Minibinder mutants against peptide-methionine (R)-S-oxide reductase

The target is peptide-methionine (R)-S-oxide reductase from Echinozoa.

Target sequence: MSMGNSQQMPSSGSTEPENYEVKVDKEELKQKLTPLQYSCTQEKGTERAFAGEYTDLKDDGNFYCVVCDNILFKSGDKFDSGSGWPSFSDMAGQGTVKSKEDYSHGMLRTEVVCAKCGAHLGHVFNDGPKTTGLRYCINSACLNFKGEAKPGL

Starting binder: SERERVRRDFRAALEEIREAYEEGQSRDELTMAVQAYLDYMLPYVRGRPLYREVAEGAHDAFDPDDDERAREFLDLLEERVEEVAR

This is the structural model for those sequences.
């Protein structure tokens, strides 16, 4: 199944990451991002389980791409997966993230990237809540959380 | 059934991780391989206390100066594959 000529559905002429609306300069990113943020977004690295800033975050707000500030996920879709990474049942809006096949490390997974800049975010699985059936398993280091103001206690 | 296929896939993936370890793959590569493995295991082990221990332990298991720790961790993973049966 891996050699399907039609598997490149998005390939309507352009074929490379440069098809993204936002163009990135990796040298500038190395200067602006922490090593972990750069590794996760640009080198497909994974942060340590249960160590990410947003794994246990329960505040209301939105999660944005750390590279290009595109909105990616909403707190309302975040759920406790037990995985050790922030998990979301849906993307923030249609087309805010894109999915790609990933055969790395001996397993087929579905990679999730920022639709605007192509930054790696994590993977999506079919074992999520019944609402969508999906679990977007995302590195905190790829996200920037912006909270909504809350009344005091 | 699908669970039997998943269990066979877990055994095969663990054998590949062991081979990568024996071949001297880097700590980062081994850790990421275990994390991919755990991503697929999650539906069968969520809510069990041992999952968190394994997931957190993966980042410390592959110390290049401590082969015993790495082998013990891989043995723990192998033991847990049999618990995925349900």
């Amino acid at each position: 199944m891996s050699m399907g000529n039609s598997q490149q559905m998005p390939s309507s002429g352009s074929t490379e990451p440069e098809n993204y609306e936002v163009k990135v300069d990796k040298e500038e990113l190395k200067q602006k991002l922490t090593p972990l943020q750069y590794s996760c977004t640009q080198e497909k690295g994974t942060e340590r389980a249960f160590a990410g800033e947003y794994t246990d975050l329960k505040d209301d707000g939105n999660f944005y791409c750390v590279v290009c500030d595109n909105i990616l996920f909403k707190s309302g879709d975040k759920f406790d997966s037990g995985s050790g990474w922030p998990s979301f049942s849906d993307m923030a809006g249609q087309g805010t993230v894109k999915s790609k096949e990933d055969y790395s490390h001996g397993m087929l997974r579905t990679e999730v990237v920022c639709a605007k800049c192509g930054a790696h975010l994590g993977h999506v699985f079919n074992d999520g809540p019944k609402t969508t059936g999906l679990r977007y398993c995302i590195n905190s280091a790829c996200l920037n959380f912006k909270g909504e103001a809350k009344p005091g206690l | 059934s699908e669970r039997e296929r998943v269990r066979r896939d877990f055994r095969a993936a663990l054998e590949e991780i062991r081979e990568a370890y024996e071949e001297g793959q880097s700590r980062d590569e081994l850790t990421m391989a275990v994390q991919a493995y755990l991503d697929y295991m999650l539906p069968y082990v969520r809510g069990r206390p041992l999952y968190r221990e394994v997931a957190e332990g993966a980042h410390d298991a592959f110390d290049p100066d401590d082969d015993e720790r790495a082998r013990e961790f891989l043995d723990l993973l192998e033991e847990r594959v049999e618990e995925v049966a349900r």

None of these binders has been made or tested, and all structures and binding effects are computed predictions.

What happens to binding when the starting design, the first incumbent, receives A36F?

Result: It is predicted to stay about the same, so A36 remains. On the binder's second helix, alanine rests against target R109, and phenylalanine reaches target M107 as well. Binder R46 gains a hydrogen bond to the target's S81 backbone, but binder Y40 loses its hold on target R109 and the L108 backbone. The gains and losses may cancel.

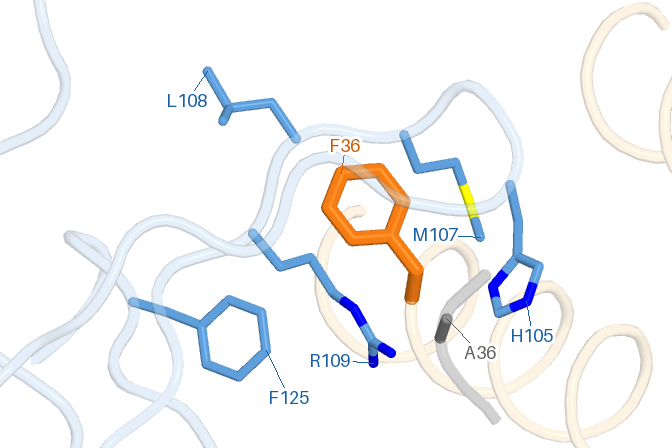
A36F near target M107 and R109, with the old side chain gray, the new one orange and target residues blue. These views use one predicted model apiece and draw its polar contacts as dashes; the text goes by what most predictions agree on, which may be fewer bonds.

How does the D39Y mutant stack up against the incumbent?

Result: Far behind it in predicted binding. Binder D39, on the second helix, forms a salt bridge with target R109, lies against F125 and makes a backbone hydrogen bond with R135. The mutant cannot be placed reliably, but a bulky, neutral ring presumably makes a poor substitute for a compact negative charge beside arginine.

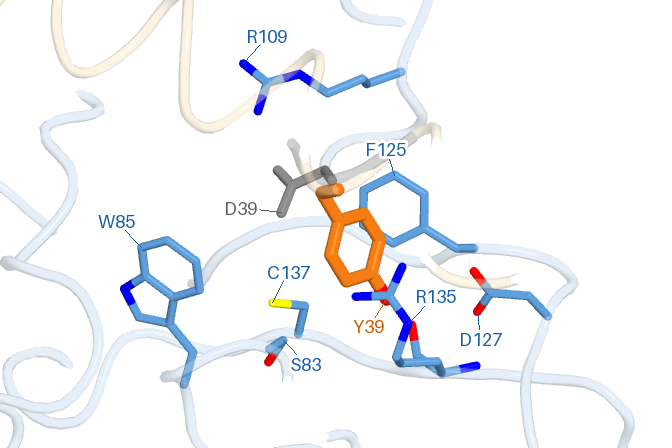
D39Y laid onto the earlier design's pose, near target R109, F125 and R135.

Is complex formation favored or disfavored by L42W with Y51F?

Result: Disfavored, according to the prediction. Binder L42, on the second helix, touches target S83 and R135. Binder Y51, on the third, meets target F50 and hydrogen-bonds to the S83 backbone. Tryptophan may crowd this area, and phenylalanine lacks tyrosine's hydroxyl, but the mutant's pose is uncertain and neither effect is isolated.

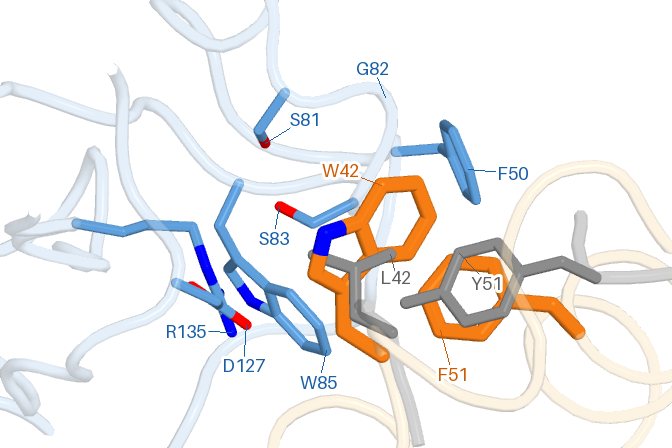
L42W and Y51F near target F50, S83 and R135.

Does A55Y with H59D do anything to binding at all?

Result: Yes, it greatly weakens predicted binding. On the binder's third helix, A55 just grazes target A49 and F50, while H59 leans on target R48. No dependable pose emerges for the mutant. Tyrosine may be too large, or aspartate may be unable to replace the histidine ring despite a charge that complements arginine.

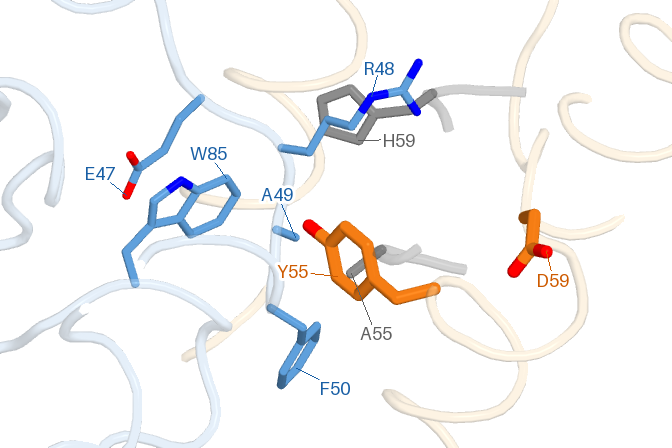
A55Y and H59D laid onto the earlier design's pose, near target R48, A49 and F50.

Does D9R with Q35L render the binder less effective?

Result: No, it is predicted to bind far more effectively and becomes the incumbent. On the second helix, leucine touches target T46 and W85 as glutamine does, and its nonpolar surface probably suits the tryptophan ring better. Binder M32 now reaches target T46, and binder H59 hydrogen-bonds to that residue's backbone. Position 9, on the binder's first helix, has no lasting target contact either way, so Q35L is the likelier contributor, though it is not isolated.

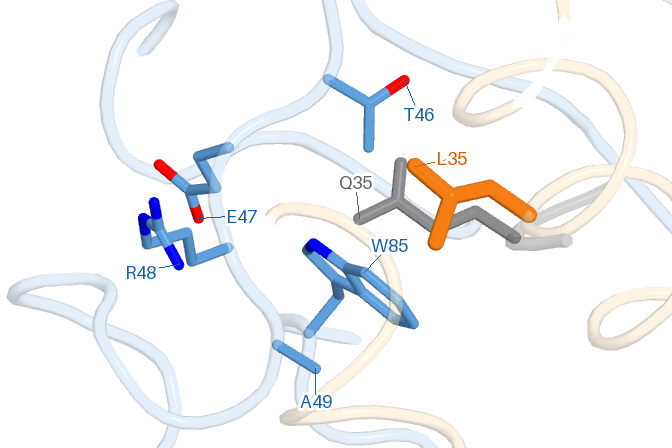
Q35L near target T46 and W85.

What happens to binding in the mutant carrying R52W and H59Q?

Result: It is expected to fall sharply. On the incumbent's third helix, R52 lies against target F50, and H59 engages target R48 and the T46 backbone. Disturbing either site could be costly, but without a trustworthy pose the cause stays open.

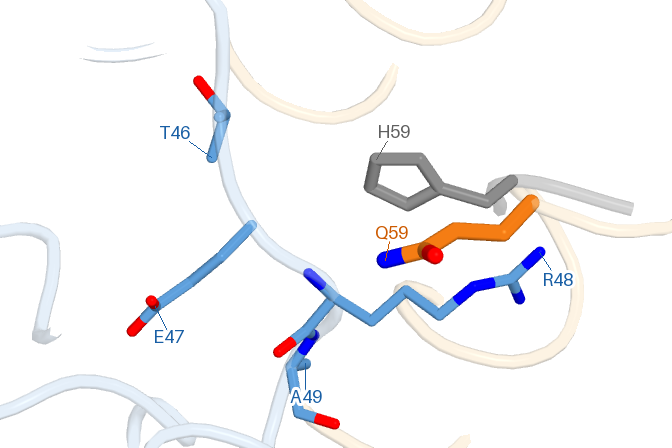
H59Q laid onto the earlier design's pose, near target T46 and R48.

How does H59Y compare with the incumbent on binding?

Result: Behind it, as modelled. Tyrosine keeps the contact with target R48 but loses the hydrogen bond to the T46 backbone. A ring alone seems insufficient, and histidine probably places a polar atom at a more suitable distance.

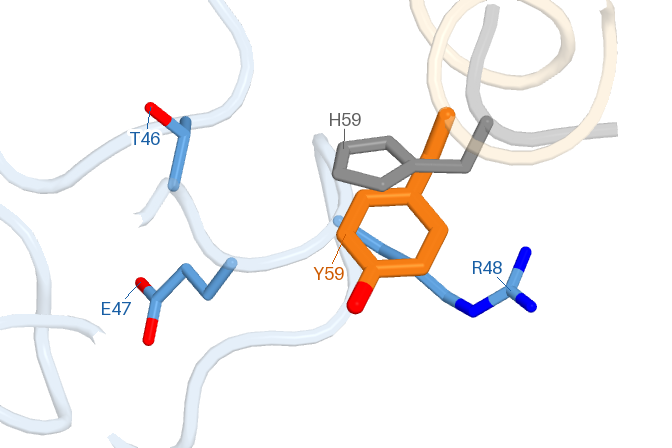
H59Y near target T46 and R48.

Does L35H favor or disfavor complex formation?

Result: It is predicted to disfavor it. Histidine still touches target W85 but trades T46 for R48, and binder D39 switches its salt bridge from target R109 to R135. Like the earlier comparison with glutamine, this suggests a preference for a nonpolar side chain here.

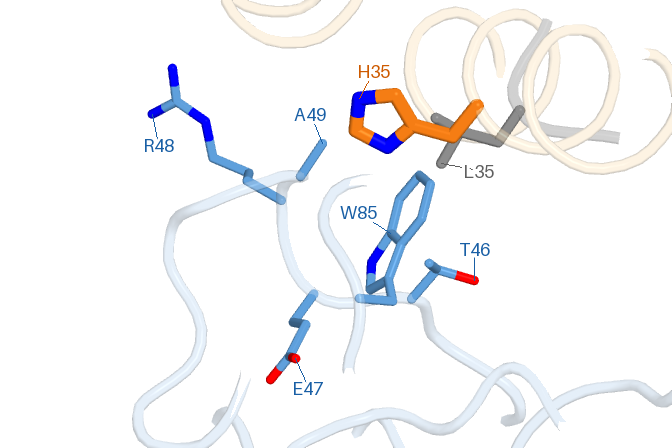
L35H near target T46, R48 and W85.

Does D60N have any effect on binding?

Result: Yes, computed binding weakens. Binder D60, on the third helix, forms a salt bridge with target R48, whereas asparagine offers only a hydrogen bond. Since the two side chains are nearly the same size, the charge is probably what matters.

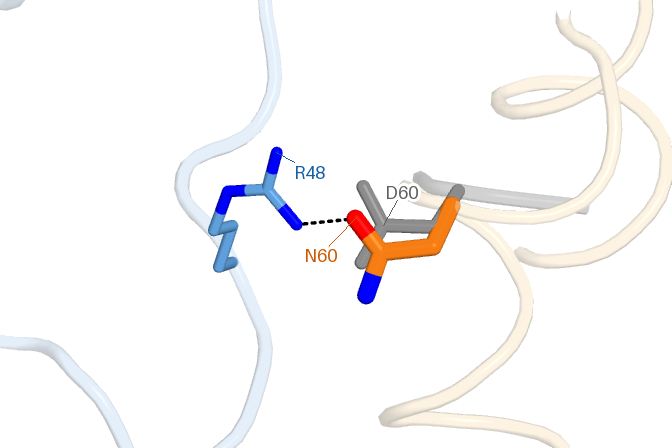
D60N beside target R48.

Does E29D with Y51F make the binder less effective?

Result: Yes, less effective by prediction. Binder E29, on the second helix, hydrogen-bonds to target H105, which the shorter aspartate scarcely reaches. Binder F51 stays against target S83 but loses the backbone hydrogen bond and the contact with target F50. Either mutation could be responsible.

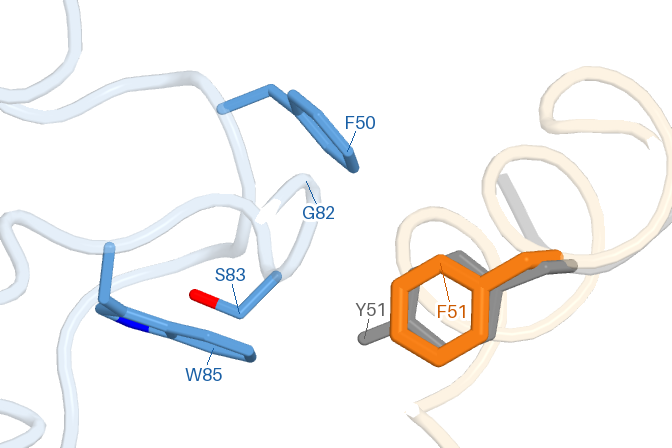
Y51F near target F50 and S83.

What happens to binding with Y40V?

Result: It is predicted to rise, and this mutant becomes the incumbent. On the second helix, tyrosine spans target M107, L108 and R109 and hydrogen-bonds to the L108 backbone. Valine touches only M107, which binder A36 now also meets. The smaller residue may let the helix settle more comfortably, though the contacts alone do not explain the gain.

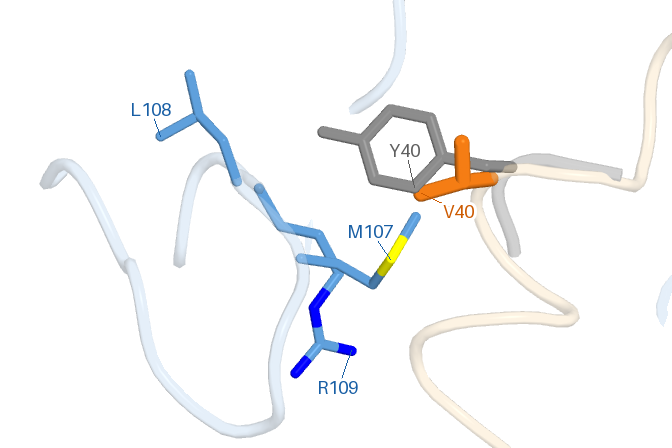
Y40V near target M107, L108 and R109.

How does the mutant with E29Q and D60H stack up against the incumbent?

Result: Far behind it in computed binding. Glutamine loses the hydrogen bond to target H105, and histidine loses the salt bridge to target R48, each keeping only a faint contact. Binder H59 also lets go of the target's T46 backbone. The outcome fits the cost of D60N, though E29Q may add to it.

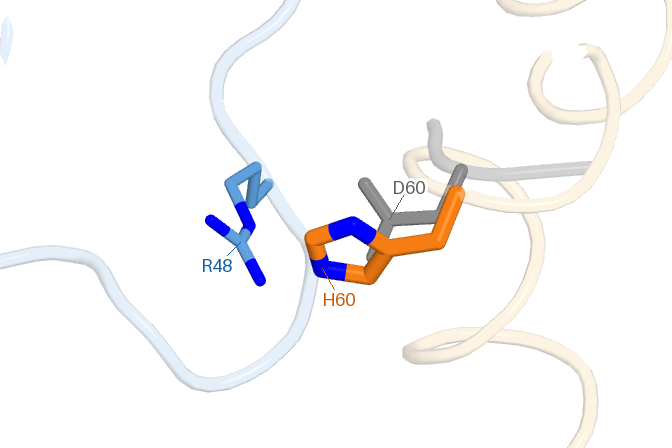
D60H beside target R48.

Is complex formation favored or disfavored by Y37L?

Result: Favored in the prediction, making this the incumbent. Both residues only brush target M107 from the second helix. Binder R46, in a loop, recovers a hydrogen bond to the target's S81 backbone that was lost with Y40V. Local contacts explain little, though leucine's greater tendency to form helices may help.

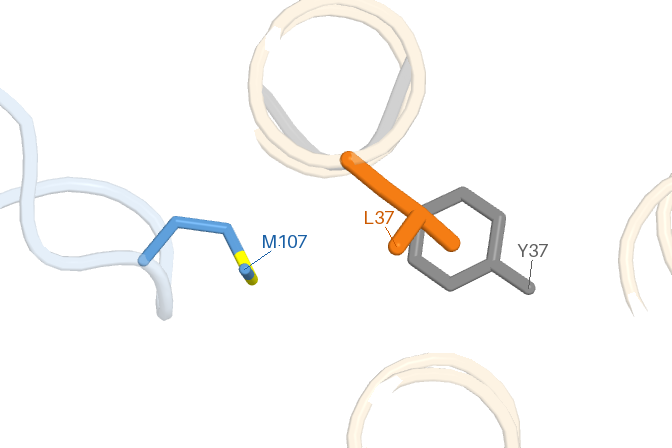
Y37L beside target M107.

Does L37P do anything to binding?

Result: Yes, it is expected to weaken it. Proline makes fuller contact with target M107, but binder L35 loses target T46 and binder R46 loses a salt bridge with target D127. Proline lacks the backbone hydrogen that a helix uses for bonding, so it may distort this stretch.

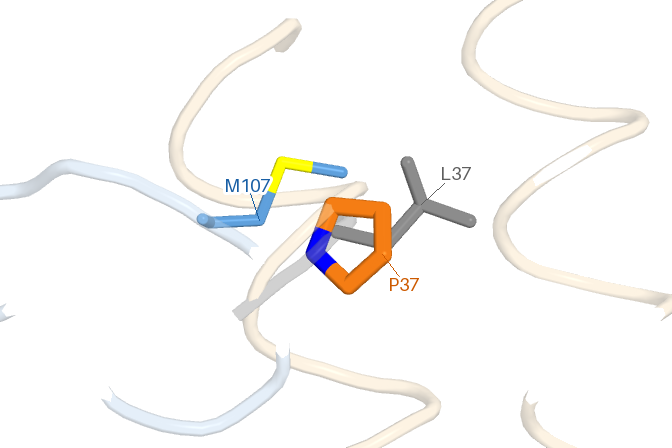
L37P beside target M107.

Does R52I with H59S leave the binder less effective?

Result: Yes, far less effective as modelled. Isoleucine still touches target F50 and serine still touches target R48, but the hydrogen bond to the T46 backbone disappears, and binder Y51 slips off target F50. The lost bond echoes H59Y, although both mutations may contribute.

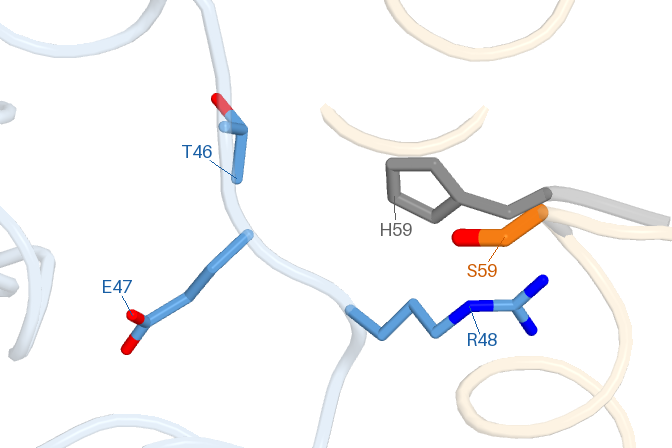
H59S near target T46 and R48.

What happens to binding when L37H is combined with R52L?

Result: Predicted binding drops steeply. Histidine settles against target M107 and leucine retains target F50. However, binder E29 loses its hydrogen bond to target H105, and binder R46 its salt bridge to target D127. These indirect losses may matter, but cannot be assigned to either mutation.

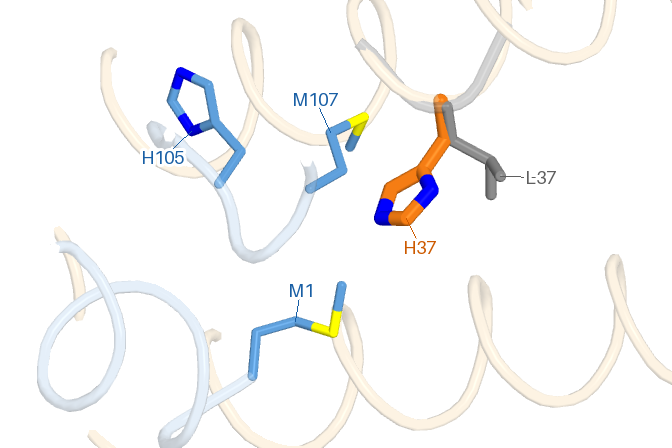
L37H near target H105 and M107.

Where does the mutant with V6A and A33K stand relative to the incumbent?

Result: Ahead of it in predicted binding, so both mutations carry forward. On the second helix, alanine hardly reaches target H105, whereas lysine lies against it, perhaps using its long carbon chain to cover the ring. Position 6, on the binder's first helix, makes no consistent target contact before or after, though an indirect contribution remains possible.

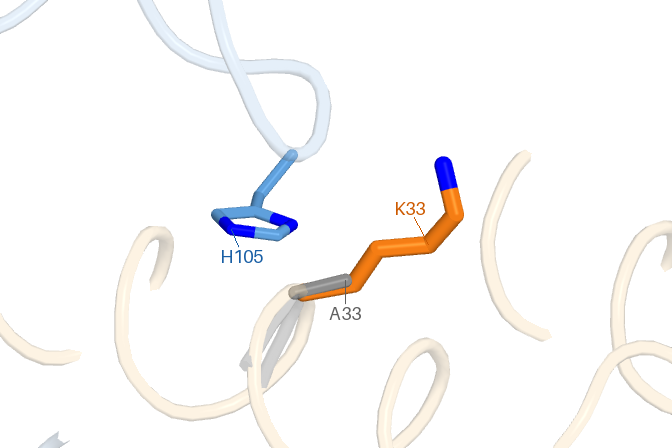
A33K beside target H105.

Does Q25E favor or disfavor complex formation?

Result: Neither, as the prediction is essentially unchanged, and the incumbent stays. Neither residue in this binder loop keeps in contact with the target, which probably explains why the added charge matters little.

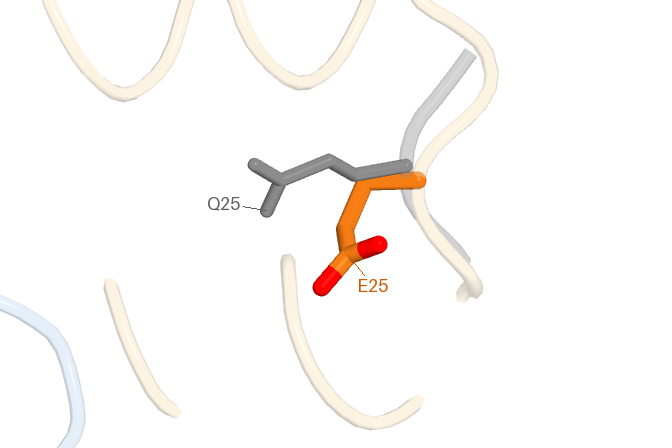
Q25E, with no target residue close enough to be drawn.

Does A55M affect binding at all?

Result: Yes, it weakens modelled binding. Alanine skims target A49, F50 and S83, while methionine presses against A49, F50 and W85. Binder Y51, however, loses its contacts with target F50 and S83, including the hydrogen bond. The larger side chain appears to displace a more valuable neighbor.

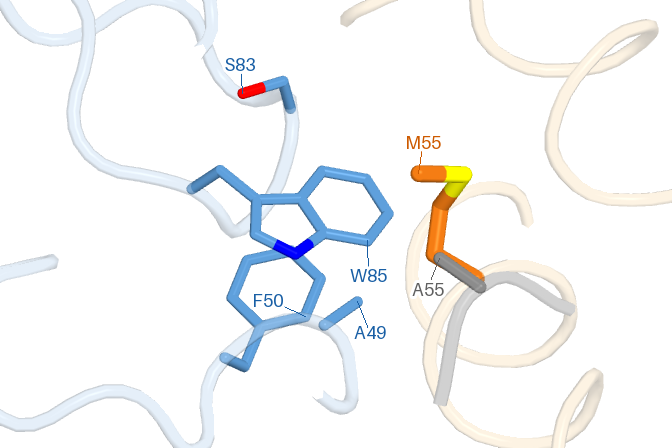
A55M near target A49, F50, S83 and W85.

The best design overall carries V6A, D9R, A33K, Q35L, Y37L and Y40V. It is predicted to bind far better than the start, with a confidently modelled interface.

Final binder: SERERARRRFRAALEEIREAYEEGQSRDELTMKVLALLDVMLPYVRGRPLYREVAEGAHDAFDPDDDERAREFLDLLEERVEEVAR

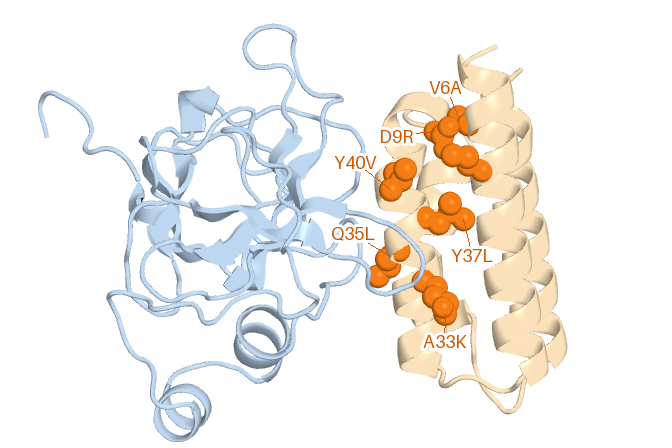
The final complex, with the target pale blue, the binder pale orange and side chains that differ from the start shown as orange spheres.

Against this target, the predictions favor an interface carried by the binder's second and third helices. Acidic side chains at binder positions 39 and 60 pair with target R109 and R48, and a nonpolar leucine at 35 appears to suit target T46 and W85. Histidine at binder position 59 and tyrosine at 51 combine packing with hydrogen bonds to the target backbone at T46 and S83. Near target M107, valine at binder position 40 and leucine at 37 are preferred to tyrosine. Binder E29, M32 and K33 surround target H105, and binder R52 lies against target F50, although their individual contributions are unresolved.

The predictions argue against removing the charge at binder position 39 or 60, replacing H59, enlarging A55 or putting proline at 37. They favor preserving the salt bridges to target R109 and R48 over simply adding contact, especially where extra bulk would displace a well-placed neighbor.